The surface this antibody covers is a stretch of beta strands and neighbouring loops, rich in aromatic side chains and bordered by glutamines and arginines. It belongs to a cold shock domain-containing protein from a Bdellovibrionales bacterium.

Here is the target: MALGRVKCFYSQQGYGFIEQNDGRPVYFHYTAWSEGGIPDRSIEGVDVDFDLLETSRGPEATNIRPLGRSGP

And here is the starting Fv: VH: QVQLQQPGAELVRPGASVKLSCKASGYTSDIHPINWFKQRPDQGLEWIGRILPYIGDTHYNQKFKDKAILTVDRSSSTAYMQLSSLTSEDSAVYYCTRDSDDDPDSGILAYWGQGTSVTVSS VL: DVVMTQTPLSLPVSLGDQASISCRSSQTSLNINGKTYVHWYLQKPGQSPKLLIYKDSNRASGVPDRFSGSGSGTDFTLKISRVEAEDLGVYFCSQETTTSNTFGGGTKLEIK

A model of the two together, with the target as the first chain:
């Protein structure tokens, strides 16, 4: 499980990037967003946790969850 | 300080192919789509397609799907457009562009290459 | 598909005049967010387009305050309060679509 913040979301293409605290971008497809529906640009800046997958192209996020949904 | 570097001119024969380059320098990132446009002197700007360098995902204007192939070399920060089966209708200036860093999904084309003038002549 | 219609196609002016360029979109919204923006570019002879106004009314870095953008819905306007020689060229509006950026046909600002 990794932590980050949504840096940008290209809502018309359905993908985005999460920024971790070292500045490394982590790619995601909108289907990795764990809450239902198709997200929009309002998810930019949201703190998240996610599962990090290393791919040949670089890091990718799966099972992305907004922080604060589960309480303390 | 982001700059997109394109060669100034290409002279090619009808029926040939050409591969145009667009090298990003300065602060660069694989996460920004690179768009390509065609401009003939009296016809404005036509969108050809875009590529996301991080995953190689492409999307094309249907008009150009059999004309253009977009690729990227992430290690050199260079995007490419190959144009095939060239005719006089392909003579134009071709631009690469990149979105703004701060608001990428708003269609703000903040960075433009200087354009490559392609001339198709026998 | 979105069509961006610019008027006029040519705008002859004297230096110091006010100039007004219109851009009309064929649609009011193009994405799930319900909001799309118009951007304006100036292309001087022999140069690539340069961003002038983004998101309807925000001036890009280094753009003088004599340039202003406005509009909503389908109708957008670029105004130049006092035209200077460096302002001559072709102005384009653009709007984001689901698949691309769509540009207007351009307005040539030239000396009459």
């Amino acid at each position: 499980m990794a932590l980050g913040r949504v840096k940008c979301f290209y809502s018309q293409q359905g993908y985005g990037f999460i920024e971790q605290n070292d500045g490394r971008p982590v790619y995601f497809h909108y289907t990795a967003w764990s809450e239902g529906g198709i997200p929009d640009r309002s998810i930019e800046g949201v703190d998240v946790d996610f599962d990090l997958l290393e791919t040949s192209r670089g890091p990718e996020a799966t099972n992305i969850r907004p922080l604060g949904r589960s309480g303390p | 300080q982001v700059q997109l570097q394109q060669p100034g001119a290409e002279l090619v024969r009808p029926g040939a192919s050409v591969k145009l380059s667009c090298k990003a320098s300065g602060y660069t990132s694989d996460i920004h789509p690179i768009n390509w446009f065609k401009q003939r002197p009296d016809q404005g700007l036509e969108w050809i397609g875009r590529i996301l360098p991080y995953i190689g995902d492409t999307h094309y204007n249907q008009k150009f799907k059999d004309k253009a192939i977009l690729t990227v070399d992430r290690s050199s920060s260079t995007a490419y457009m190959q144009l095939s089966s060239l005719t006089s209708e392909d003579s134009a200036v071709y631009y690469c562009t990149r979105d703004s860093d701060d608001d990428p999904d708003s269609g703000i084309l903040a960075y433009w290459g200087q354009g490559t003038s392609v001339t198709v002549s026998s | 598909d979105v069509v961006m219609t610019q008027t006029p196609l040519s705008l002859p002016v004297s230096l110091g005049d006010q100039a007004s360029i219109s851009c009309r979109s064929s649609q009011t919204s193009l994405n799930i967010n319900g909001k799309t923006y118009v951007h304006w570019y100036l292309q001087k002879p022999g140069q690539s387009p340069k961003l002038l106004i983004y998101k309807d009314s925000n001036r890009a870095s280094g753009v003088p305050d004599r340039f202003s953008g406005s509009g909503s819905g389908t109708d957008f306007t670029l105004k130049i309060s006092r035209v200077e020689a460096e302002d001559l060229g072709v102005y384009f509006c653009s709007q984001e679509t689901t698949t691309s950026n769509t540009f207007g046909g351009g307005t040539k600002l030239e000396i009459k």

Every structure and binding outcome here is a prediction, with no experiment behind it. Numbering runs sequentially along each chain, and residues without a heavy-chain or light-chain label are the target's. Each trial builds on the best design so far, which we call the template.

Trial 1 puts tryptophan in place of heavy-chain Tyr54 and leucine in place of heavy-chain Asp57: probably a worse binder. In CDR-H2, the tyrosine lies against Phe17, Tyr27 and Gly58 and hydrogen-bonds to the Pro59 backbone, while the aspartate just grazes Tyr15. The variant has no reliable placement, so we cannot tell which mutation matters.

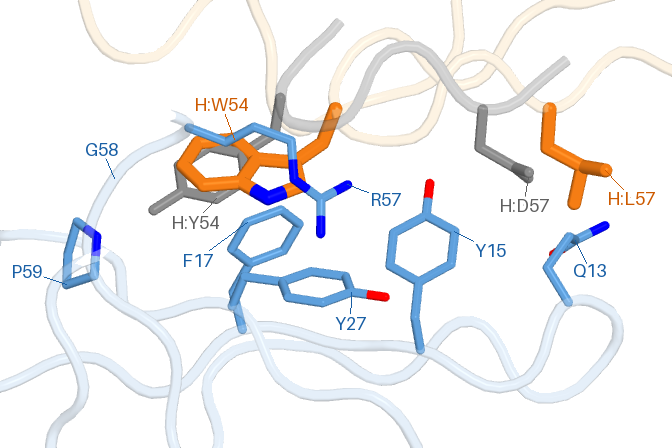
Heavy-chain Tyr54 to tryptophan and Asp57 to leucine near Tyr15, Phe17 and Tyr27, with old side chains gray, new ones orange and target residues blue. Dashes in these pictures mark polar contacts in a single prediction; some don't hold up in repeat predictions, and the text doesn't count them.

In trial 2, our model suggests that glutamine in place of heavy-chain Arg50, with serine in place of heavy-chain Pro104, leaves recognition about the same. The glutamine hydrogen-bonds to Gln13, where arginine simply packed. The serine, in CDR-H3, keeps Tyr10 but trades Cys8 for a hydrogen bond to Glu44. Gains and losses may cancel, and the template stays.

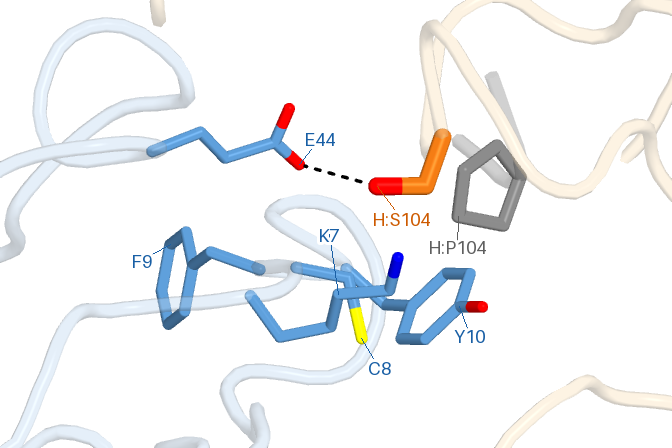
Heavy-chain Pro104 to serine, beside Cys8, Tyr10 and Glu44.

For trial 3, methionine in place of heavy-chain His32 and leucine in place of heavy-chain Tyr54, the predicted outcome against the template is a loss. No dependable pose emerges. Methionine is a poor substitute for the CDR-H1 histidine's hydrogen bond to Tyr10, and leucine offers Phe17 and Tyr27 no ring; either could contribute.

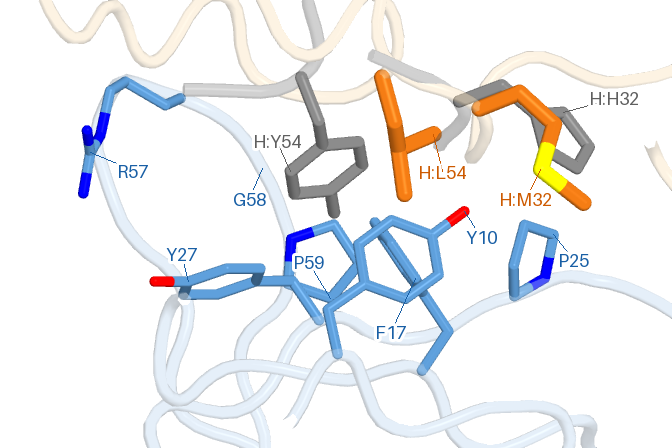
Heavy-chain Tyr54 to leucine and His32 to methionine, near Tyr10, Phe17 and Tyr27.

Trial 4 has aspartate in place of heavy-chain Tyr54 and proline in place of heavy-chain Asp105: probably a far worse binder. The pose is uncertain, but a charge seems ill suited to the aromatic patch, and proline cannot reproduce the old aspartate's hydrogen bonding with Ser11.

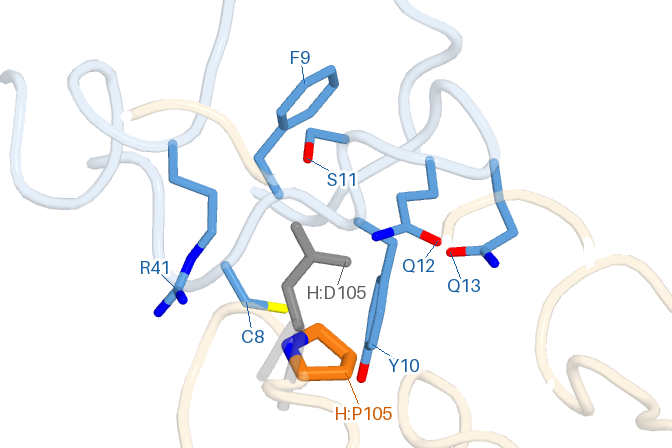
Heavy-chain Asp105 to proline, laid onto the earlier pose near Tyr10, Ser11 and Arg41.

Trial 5 brings glutamate in place of heavy-chain Tyr54, proline in place of heavy-chain Asp103 and valine in place of light-chain Thr97, and our model suggests they hinder recognition. The threonine only brushed Gln12, so losing the ring and the aspartate's salt bridge to Arg41 are likelier causes, though we have no trustworthy pose to check.

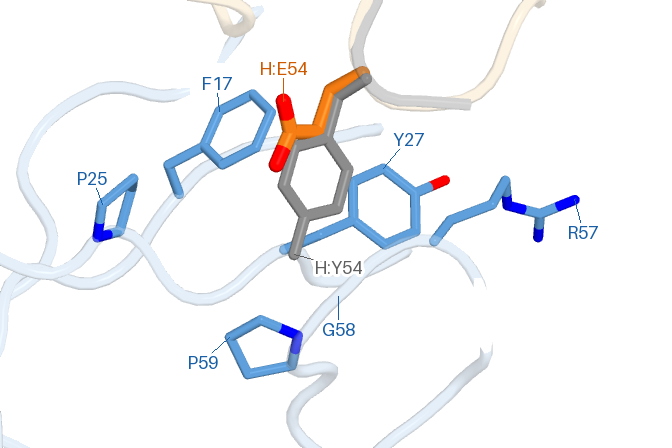
Heavy-chain Tyr54 to glutamate, laid onto the earlier pose near Phe17, Tyr27 and Pro59.

For trial 6, leucine in place of heavy-chain Pro33, proline in place of heavy-chain Ser106 and leucine in place of light-chain Thr98, the computed outcome is a large gain. Heavy-chain Leu33 keeps the contact with Tyr10, and heavy-chain Pro106 trades a hydrogen bond to Arg41 for packing on Tyr10 and Gln13. Light-chain Leu98, in CDR-L3, rests on Gln13 instead of bonding to Gln12 through its backbone. More nonpolar cover here may be what helps, and all three enter the template.

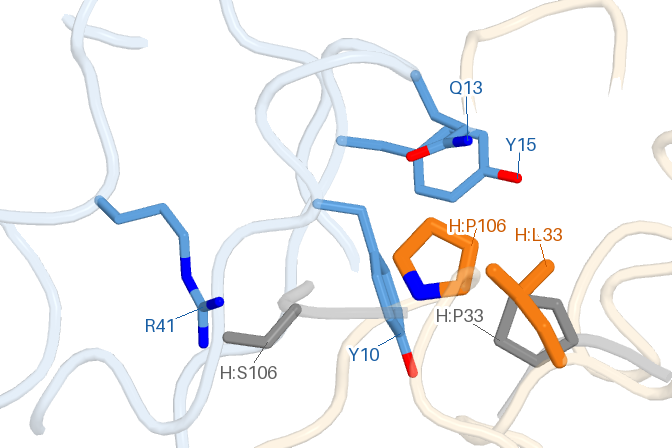
Heavy-chain Pro33 to leucine and Ser106 to proline, around Tyr10, Gln13 and Arg41.

Trial 7 puts leucine in place of heavy-chain Ile55 and glycine in place of heavy-chain Asp103: probably a far worse binder. Leucine keeps Tyr27 and Arg57 but loses Tyr15, and glycine gives up the Arg41 salt bridge. Next door, heavy-chain Tyr54 lets go of Gly58 and Pro59.

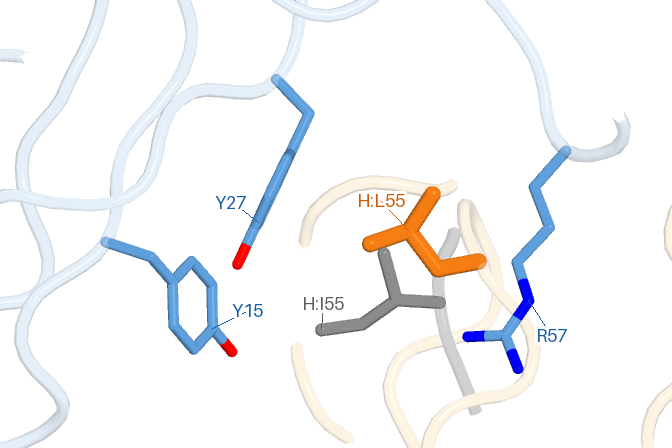
Heavy-chain Ile55 to leucine, among Tyr15, Tyr27 and Arg57.

In trial 8, our model suggests that leucine in place of heavy-chain Ile55, now with proline in place of light-chain Leu98, greatly hinders recognition. Contact at the light-chain position moves from Gln13 to Gln12. Heavy-chain Leu55 again misses Tyr15, hinting that isoleucine's branching fits better, although neither trial isolates it.

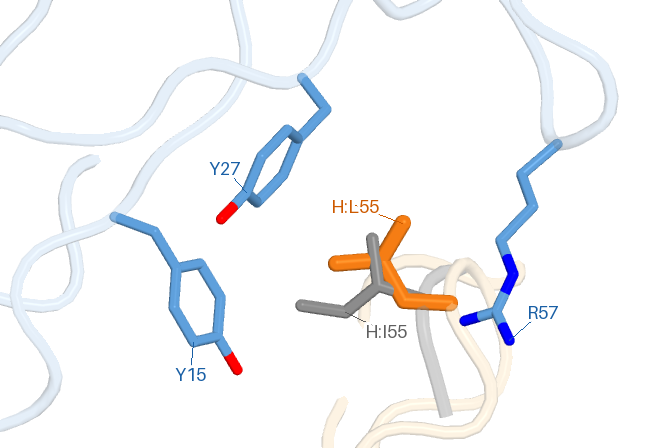
Heavy-chain Ile55 to leucine in this variant, with Tyr15, Tyr27 and Arg57.

For trial 9, phenylalanine in place of heavy-chain Leu33 and isoleucine in place of heavy-chain Pro104, the predicted outcome is a large gain. Phenylalanine reaches Gln13 as well as Tyr10. Isoleucine keeps Cys8, Tyr10 and the backbone hydrogen bond to Arg41, and adds Lys7. The larger hydrophobic side chains plausibly fill the space around Tyr10, and both join the template.

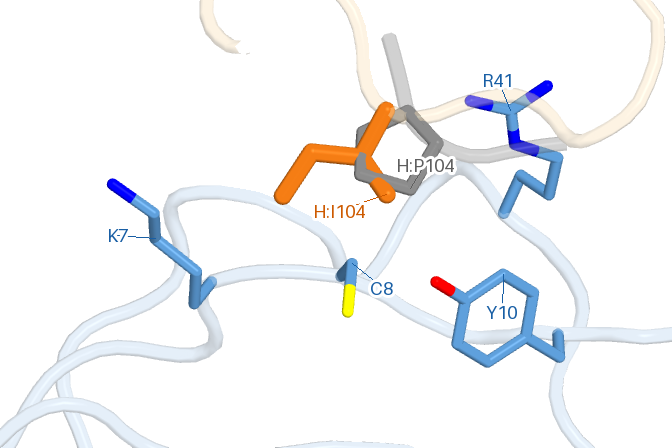
Heavy-chain Pro104 to isoleucine, against Lys7, Cys8, Tyr10 and Arg41.

Trial 10 has tyrosine in place of heavy-chain Leu52 and valine in place of heavy-chain Ile104: probably a far worse binder. The leucine nestles among Tyr10, Tyr15 and Phe17, where tyrosine may be too bulky, and valine may fall short of Lys7. Without a firm pose, these remain guesses.

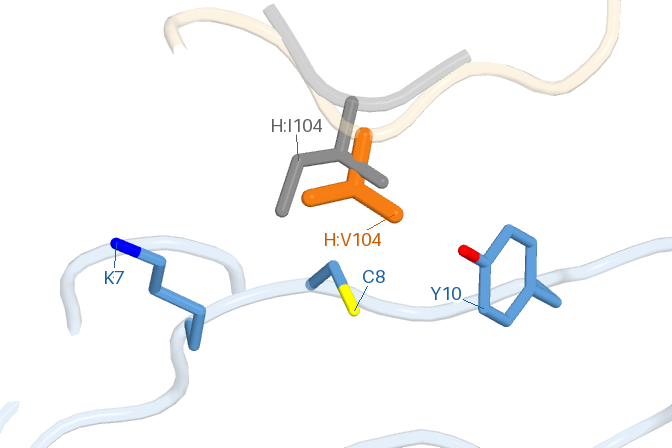
Heavy-chain Ile104 to valine, laid onto the earlier pose near Lys7, Cys8 and Tyr10.

In trial 11, our model suggests that serine in place of heavy-chain Tyr54, with threonine in place of heavy-chain Ile104, sharply weakens recognition. Serine retains only Phe17 of the tyrosine's partners. Threonine hydrogen-bonds to Arg41 and Glu44 but leaves Lys7 and Tyr10. The polar contacts apparently cannot repay the lost packing.

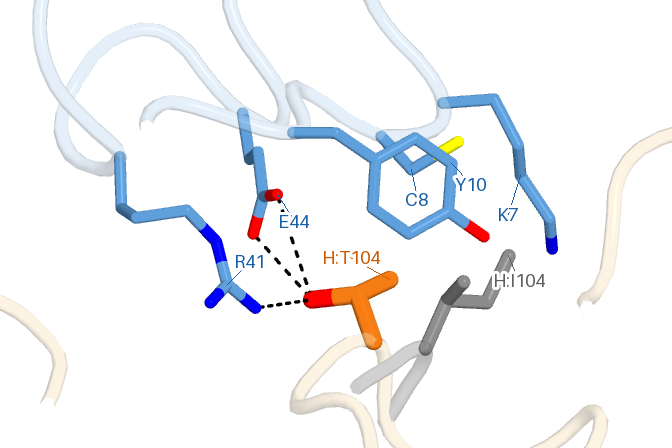
Heavy-chain Ile104 to threonine, with Cys8, Tyr10, Arg41 and Glu44.

For trial 12, leucine in place of heavy-chain Ile31, proline in place of heavy-chain Tyr54 and glycine in place of heavy-chain Pro106, the computed outcome is a large loss. The isoleucine packs on Phe17 and Pro25, its backbone bonded to Tyr10, and the old proline touches Tyr10. The variant finds no convincing pose, perhaps because both aromatic sites are disturbed together.

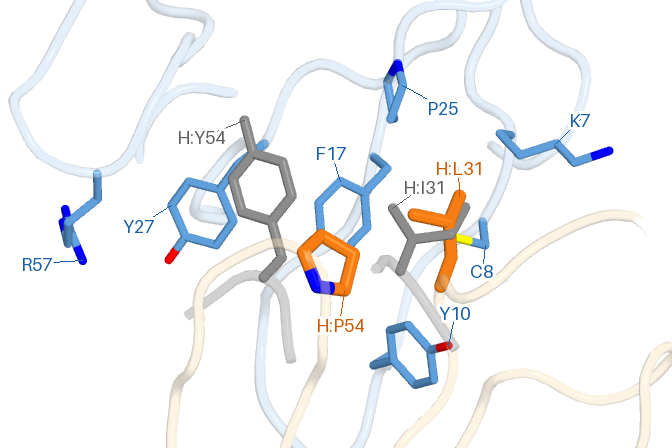
Heavy-chain Ile31 to leucine and Tyr54 to proline, near Phe17, Pro25 and Tyr27.

Trial 13 puts leucine in place of heavy-chain Ile31 and aspartates in place of heavy-chain Phe33 and Ile55: probably a far worse binder. Its placement is unresolved, but carboxylates are costly to bury and seem poor replacements for hydrophobic groups against Tyr10, Tyr15 and Tyr27.

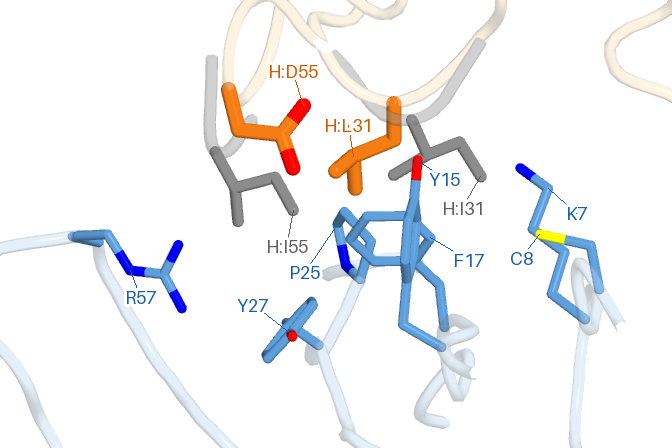
Heavy-chain Ile31 to leucine and Ile55 to aspartate, near Tyr15, Phe17 and Tyr27.

Trial 14 brings lysine in place of heavy-chain Arg50, tryptophan in place of heavy-chain Tyr54 and serine in place of heavy-chain Pro106, and our model suggests they enhance recognition. Lysine, like arginine, only skims Gln13, and serine leaves Tyr10 to graze Arg41. Tryptophan drops the hydrogen bond to Pro59 but spreads across Phe17, Pro25, Tyr27, Arg57, Gly58 and Pro59. That broader ring is the likeliest help, so trial 1's loss may reflect its companion mutation or its different template. All three carry forward.

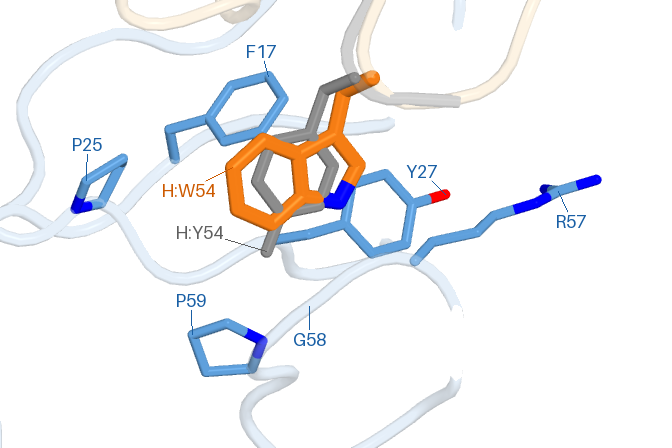
Heavy-chain Tyr54 to tryptophan, with Phe17, Pro25, Tyr27 and Pro59.

For trial 15, threonine in place of heavy-chain Ile31 and glutamate in place of heavy-chain Asp57, the predicted outcome is a large loss. Threonine moves from Phe17 and Pro25 to Lys7 and Cys8, while glutamate meets Phe17 and loses the aspartate's hydrogen bond to Tyr15. The whole pose shifts, taking heavy-chain Trp54 off Tyr27, so the old pair may help hold the binder in register.

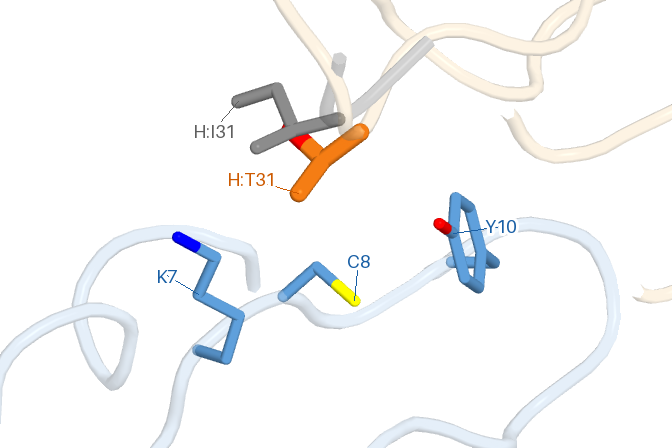
Heavy-chain Ile31 to threonine near Lys7, Cys8 and Tyr10, with the old binder laid onto the new pose.

Trial 16 has threonine in place of heavy-chain Leu52, tyrosine in place of heavy-chain Asp105 and phenylalanine in place of light-chain Leu98: probably a far worse binder. Threonine may underfill the aromatic cluster, and the new rings may crowd Tyr10 and Gln12, where the old residues sit. No credible pose settles the question.

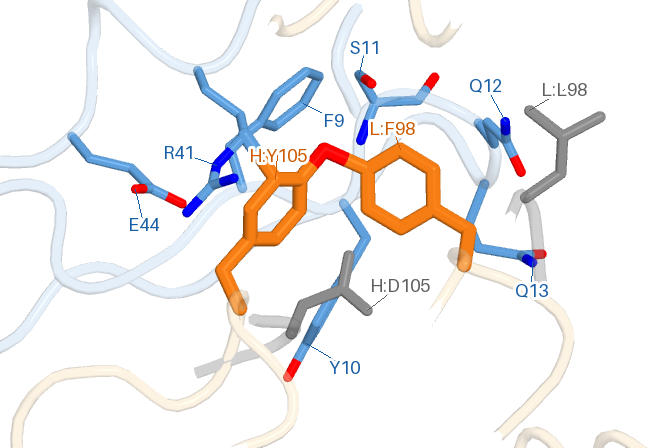
Heavy-chain Asp105 to tyrosine and light-chain Leu98 to phenylalanine, near Tyr10, Gln12 and Arg41.

In trial 17, our model suggests that aspartate in place of heavy-chain Phe33, serine in place of light-chain Asn33 and histidine in place of light-chain Leu98 greatly hinder recognition. The asparagine has no lasting contact, and the leucine touches Gln12. The pose is undetermined, but swapping the ring beside Tyr10 for a charge is again a suspect.

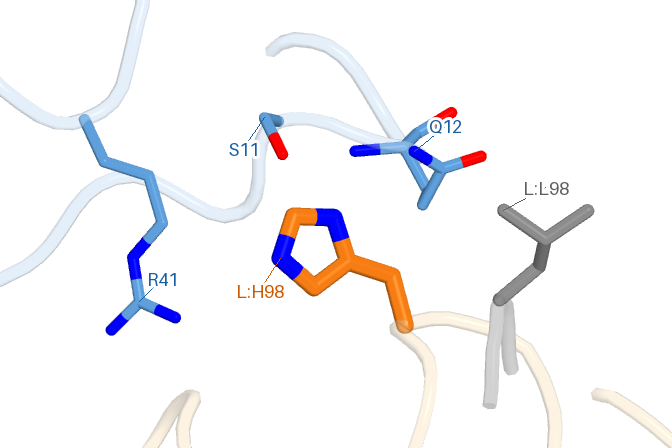
Light-chain Leu98 to histidine, laid onto the earlier pose near Ser11, Gln12 and Arg41.

The best design overall comes from trial 14, with a confidently modelled interface and far better predicted binding than the start. Its differences are heavy-chain Phe33, Lys50, Trp54 and Ile104, and light-chain Leu98.

Here is its sequence: VH: QVQLQQPGAELVRPGASVKLSCKASGYTSDIHFINWFKQRPDQGLEWIGKILPWIGDTHYNQKFKDKAILTVDRSSSTAYMQLSSLTSEDSAVYYCTRDSDDDIDSGILAYWGQGTSVTVSS VL: DVVMTQTPLSLPVSLGDQASISCRSSQTSLNINGKTYVHWYLQKPGQSPKLLIYKDSNRASGVPDRFSGSGSGTDFTLKISRVEAEDLGVYFCSQETLTSNTFGGGTKLEIK

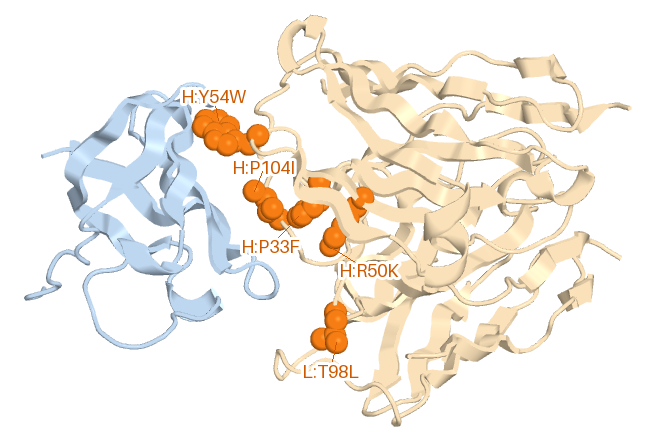
The whole final complex, target pale blue and binder pale orange, with side chains that differ from the start as orange spheres.

So what does this target want? The predictions favor well-fitted hydrophobic cover of its aromatic face. That means a large ring at heavy-chain 54 over Phe17 and Tyr27, with heavy-chain Phe33 and Ile104 around Tyr10. It means keeping heavy-chain Ile31 on Phe17 and Pro25, heavy-chain Leu52 amid the rings and heavy-chain Ile55 reaching Tyr15, with light-chain Leu98 beside Gln12. Hydrogen bonds complete the fit, from heavy-chain Asp57 to Tyr15, heavy-chain Arg74 to the Arg57 backbone, and the CDR-H3 backbone to Arg41.

Since mutations always come in groups, single-position lessons are inferences. Still, the predictions argue against charges at heavy-chain 33, 54 and 55, against shrinking the ring at heavy-chain 54, and against assuming that leucine can stand in for isoleucine.